# Mutating a nanobody against an AlpA family regulator

The target was an AlpA family transcriptional regulator from Alcanivorax. The site was a mostly helical surface combining hydrophobic side chains, glutamates and adjoining loops.

Target sequence: MNTRLIAAPLSVCAGEAPKPLTGLTMLSAKDLAEELGIGVSTLWAWVDCNGKHFIPEFPQPIRLGGNCTRWRAQDVADYLAGVMGGDHAD

Starting nanobody: EVQLVESGGGLVQPGRSLTLSCAASGFTVSSSMMGWYRQAPGKQRELVAAIVFGYTIYADSVKGRFTISRDNAKNSIYLQMNSLRPEDTALYYCARISLSSPSFADVWGQGTQVTVSS

All structures and binding changes were predicted by computer, and none was measured at the bench. Numbering is sequential along each chain rather than by an antibody scheme. Each design was built on and compared with the best so far, called the reference.

## S32R

The complex bearing S32R was predicted to be tighter than the starting one. The original nanobody had no reliable binding pose, whereas Arg32 in CDR1 hydrogen-bonded to the backbone of target Glu34 and Glu35 and lay against Glu35. Arginine's reach and hydrogen-bond donors plausibly suited this acidic stretch. This design became the reference.

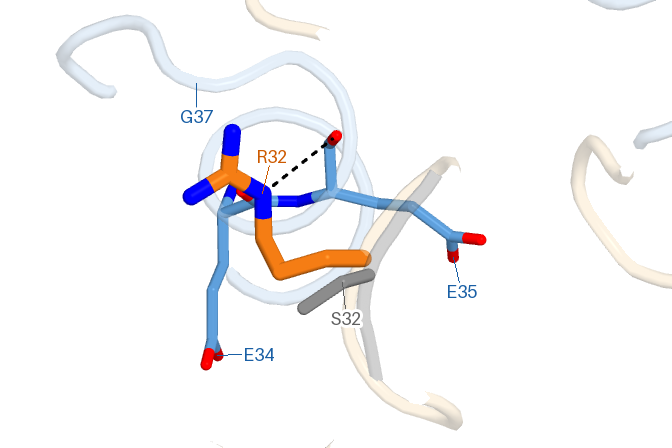
S32R near target Glu34, Glu35 and Gly37, with the old binder laid onto the new pose (old side chain gray, new orange, target blue). Each close-up shows one of several predicted models, with close polar atoms joined by dashes; the text counts only contacts that most of the models share.

## R32S/S100A

Swapped into the reference, R32S/S100A greatly impaired predicted binding. Arg32 had bonded to the target backbone, as had CDR3 Ser100 at target Gly37, and the variant found no dependable pose. Either loss could have contributed.

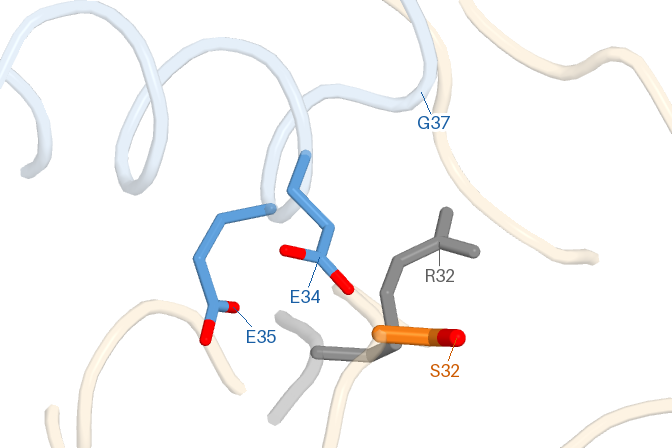
R32S beside target Glu34, Glu35 and Gly37.

## Y58Q

Y58Q appeared inconsequential for modelled binding. Tyr58 in CDR2 had only grazed target Pro9, Ser11 and Glu16, and glutamine made no consistent contact, so there was probably little to lose. Packing against target Leu80 passed from binder Phe53 to Ile57. The reference stayed.

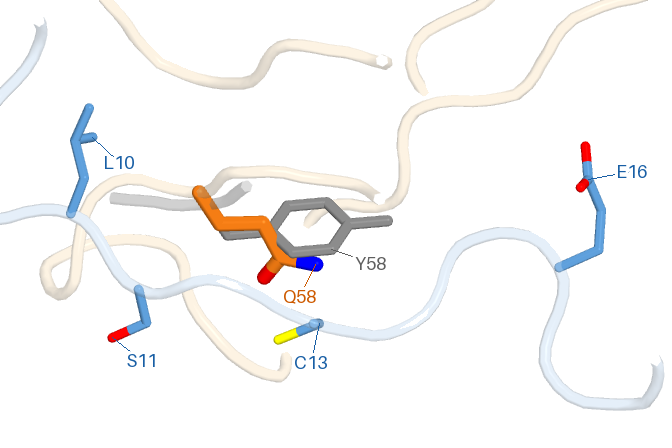
Y58Q with target Leu10, Ser11, Cys13 and Glu16.

## S30I/R32V

With S30I/R32V introduced, binding was expected to weaken sharply. Binder Ser30 had merely brushed target Glu35, while Arg32 had supplied hydrogen bonds that a valine side chain cannot make. The variant could not be placed reliably, with the arginine's removal the likelier, though unproven, cause.

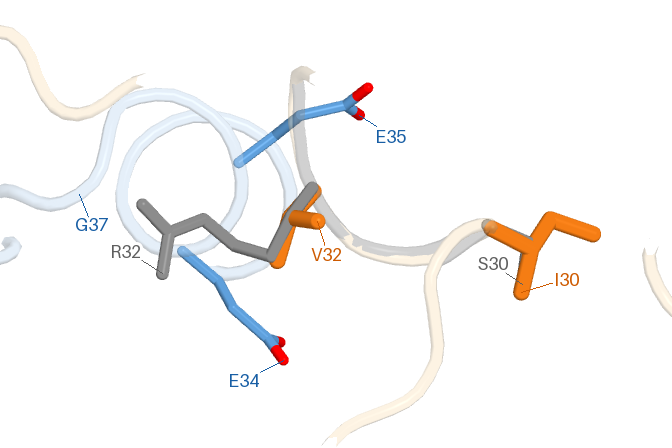
S30I/R32V laid onto the reference pose, near target Glu34, Glu35 and Gly37.

## V29F/G54K

Carrying V29F/G54K, the modelled complex appeared more stable than the reference. Neither valine nor phenylalanine at CDR1 position 29 touched the target consistently. Nor did Lys54 in CDR2, where glycine had skimmed target Ala17.

The pose shifted, however. Binder Ser31 gained packing and a hydrogen bond with target Glu34, and binder Ile57 replaced Phe53 against target Leu80. Binder Arg32 kept only its bond to target Glu34, and Ser100 lost its bond to target Gly37. The benefit seemed indirect and could not be assigned to either mutation. Both were carried forward.

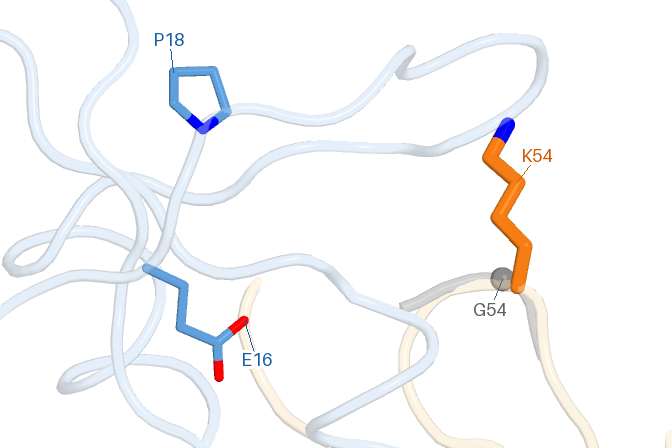
G54K with target Glu16 and Pro18.

## R32L

R32L was strongly unfavorable for predicted binding. Leucine's side chain could not replace the arginine's hydrogen bond to the backbone of target Glu34, and no convincing pose remained. Hydrophobic bulk was apparently no substitute.

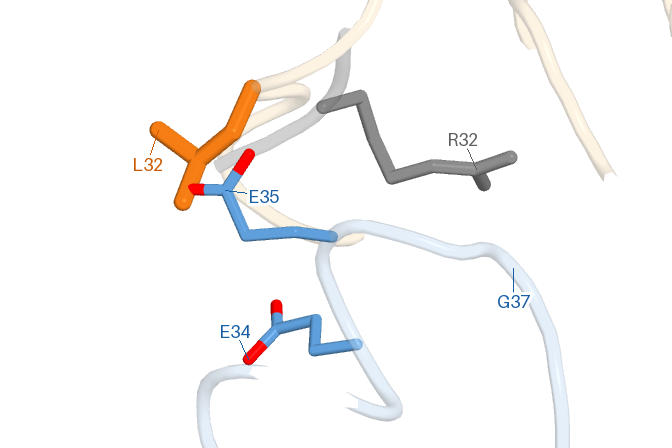
R32L laid onto the reference pose, beside target Glu34, Glu35 and Gly37.

## F104M

The complex bearing F104M was predicted to be about as tight as the reference. Phe104 in CDR3 had rested against target Val83 and Met84, and methionine retained Met84 in a shifted pose. An aromatic ring seemed unnecessary on this nonpolar patch, but the mutation was not kept.

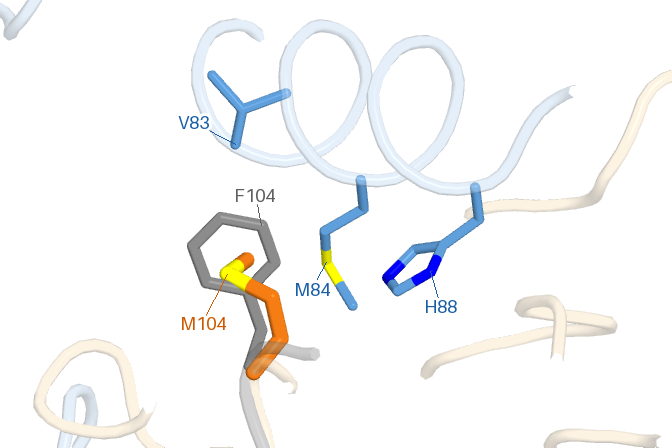
F104M with target Val83, Met84 and His88.

## R32S

Placed alone into the reference, R32S severely impaired computed binding. The bond to the backbone of target Glu34 disappeared along with any settled pose. Serine can donate a hydrogen bond, so it presumably lacked the necessary reach or charge.

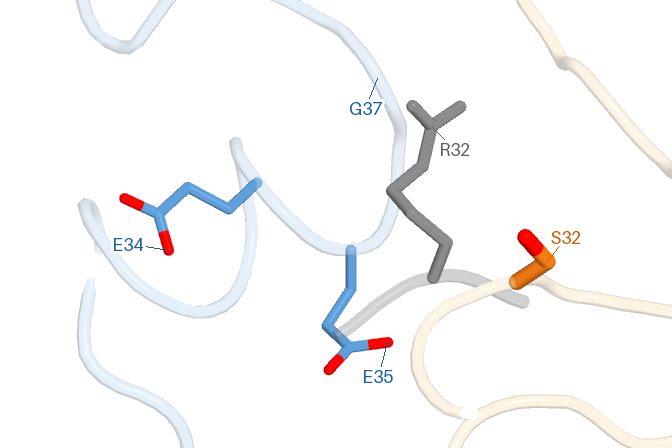
R32S near target Glu34, Glu35 and Gly37.

## I57W/L99W

I57W/L99W appeared highly detrimental to predicted binding. Ile57 in CDR2 had contacted target Leu80 and Ala81. Leu99 in CDR3 had nestled among target Leu36, Trp46 and Leu80, with a backbone-to-backbone hydrogen bond to Leu36. The variant had no reliable pose, suggesting that one or both tryptophans were too large for these spaces.

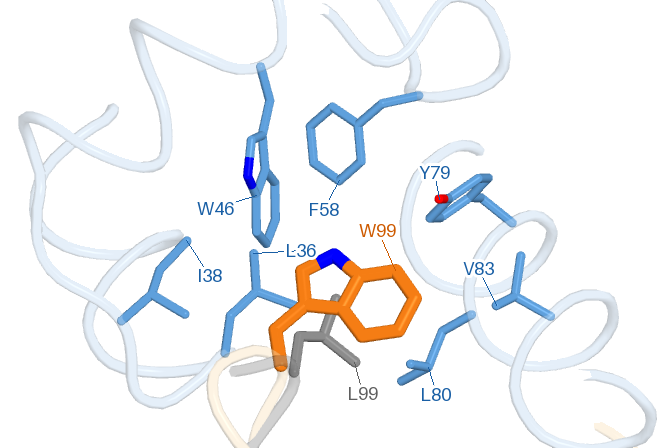
L99W among target Leu36, Ile38, Trp46, Phe58, Tyr79, Leu80 and Val83.

## R32S/S100G

Once R32S/S100G was introduced, binding was expected to become far weaker. Binder Ser100 had only light contact with target Gly37 and Ile38 in this reference, while Arg32 held the backbone of target Glu34. The pose became uncertain, as with R32S alone, so little could be learned about the glycine.

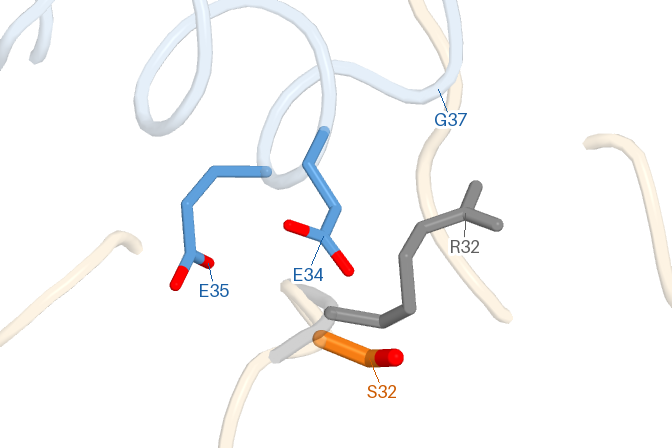
R32S with target Glu34, Glu35 and Gly37.

## R32T/F53M

Carrying R32T/F53M, the computed complex appeared much less stable than the reference. Besides removing the arginine bonded to target Glu34, this design replaced a CDR2 ring that had packed against target Leu27, Leu32, Glu35, Ala73 and Val76. No trustworthy pose emerged. Methionine may have filled that hollow less well, but losing arginine could have sufficed.

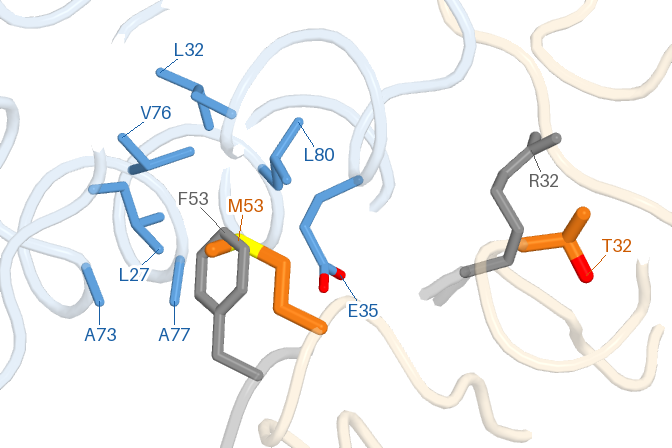
R32T/F53M with target Leu27, Leu32, Glu35, Ala73, Val76, Ala77 and Leu80.

## S31Y

S31Y was unfavorable for modelled binding. Tyrosine at this CDR1 position still leaned on target Glu34 but lacked serine's hydrogen bond, and binder Phe53 lost its packing against target Leu32. The bulky ring may have disturbed how the neighboring loop sat.

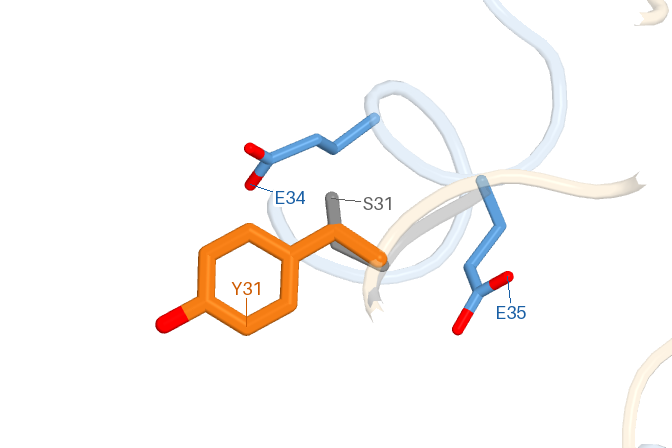
S31Y beside target Glu34 and Glu35.

## S31K/A50T

The complex bearing S31K/A50T was predicted to be tighter than the reference. Binder Lys31 also packed against target Glu34 without serine's hydrogen bond, so that bond seemed dispensable. In CDR2, Ala50 had grazed target Met84, while threonine made no lasting contact.

Elsewhere, binder Met33 gave up packing on target Leu36 and gained a backbone-to-backbone hydrogen bond with Glu35. Binder Tyr55 gained a hydrogen bond to target Gln74, and binder Ser98 settled against target Gly37. Lysine's positive charge may have complemented the glutamates, although neither mutation was tested alone. This design became the reference.

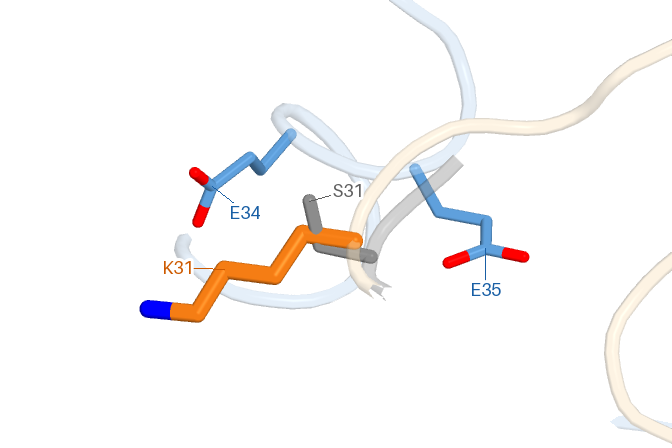
S31K beside target Glu34 and Glu35.

## R32N/F104V

Swapped into the new reference, R32N/F104V greatly reduced predicted binding. Binder Arg32 had bonded to the backbone of target Glu34, and Phe104 had covered target Met84. The variant had no clear pose. Short, neutral asparagine probably could not stand in for arginine, which obscured any effect of the smaller valine.

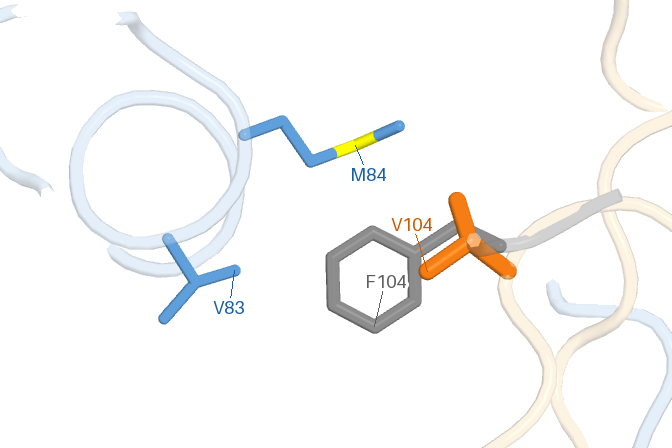
F104V laid onto the reference pose, near target Val83 and Met84.

## S30N/R32Q

S30N/R32Q appeared very detrimental to computed binding. Binder Asn30 lost serine's faint contact with target Glu35, and Gln32 only brushed target Glu34, Glu35 and Gly37, without arginine's hydrogen bond. Binder Ser98 also stopped packing against target Gly37. Even a fairly long polar side chain seemed inadequate at position 32, though S30N may have contributed.

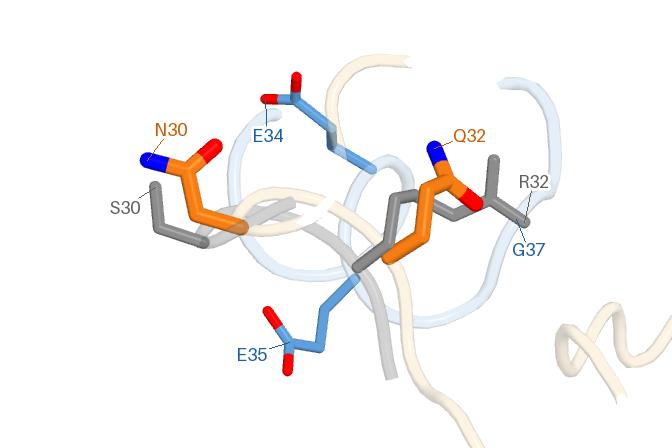
S30N/R32Q with target Glu34, Glu35 and Gly37.

## I57V/F104M

With I57V/F104M introduced, binding was expected to stay about the same. Binder Val57 kept isoleucine's contacts with target Leu80 and Ala81 and added Ala77 and Met84, while binder position 104 traded target Met84 for Val83. Binder Val52 moved from target Leu80 to Val76, and binder Phe53 exchanged target Ala73 and Val76 for Thr25. The packing seemed to redistribute without net gain, and the reference stayed.

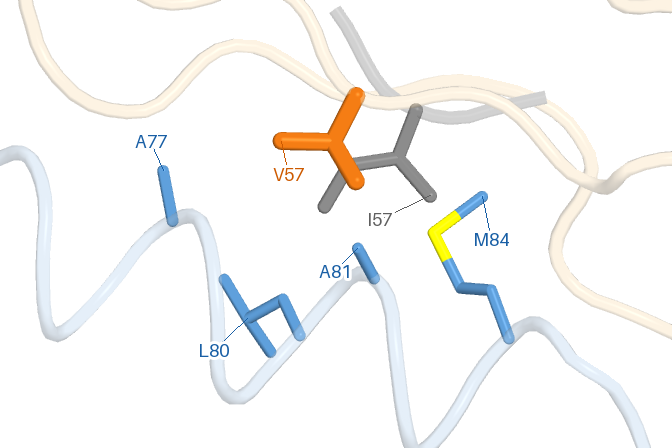
I57V with target Ala77, Leu80, Ala81 and Met84.

## The final design: V29F/S31K/S32R/A50T/G54K

The best design combined S32R, V29F/G54K and S31K/A50T. It was predicted to bind far better than the start, with moderate confidence in the modelled interface.

Final nanobody: EVQLVESGGGLVQPGRSLTLSCAASGFTFSKRMMGWYRQAPGKQRELVATIVFKYTIYADSVKGRFTISRDNAKNSIYLQMNSLRPEDTALYYCARISLSSPSFADVWGQGTQVTVSS

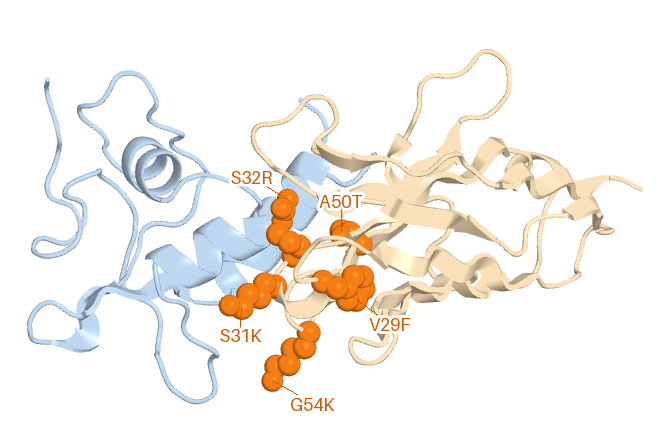
The final complex, with the target pale blue, the binder pale orange and the side chains that differ from the start as orange spheres.

## What this target wants from a binder

Above all, the predictions favored arginine at binder position 32, reaching the backbone of target Glu34. Beside it, lysine at 31 was favored when paired with A50T. Further hydrogen bonds joined binder Met33, Leu99 and Ser98 to the backbone of target Glu35, Leu36 and Gly37, respectively, and binder Tyr55 to target Gln74.

The rest of the favored interface was largely hydrophobic. Binder Phe53 lay against target Leu27, Leu32 and Val76, and binder Leu99 against target Leu36, Trp46 and Leu80. Binder Val52 and Ile57 also met target Leu80, while binder Leu47, Ile97 and Phe104 gathered around target Met84. Modest nonpolar swaps at binder positions 57 and 104 were tolerated, as was glutamine at the peripheral position 58.

In the binder, the predictions argued against replacing Arg32, placing tyrosine at 31, or putting tryptophans at 57 and 99 together.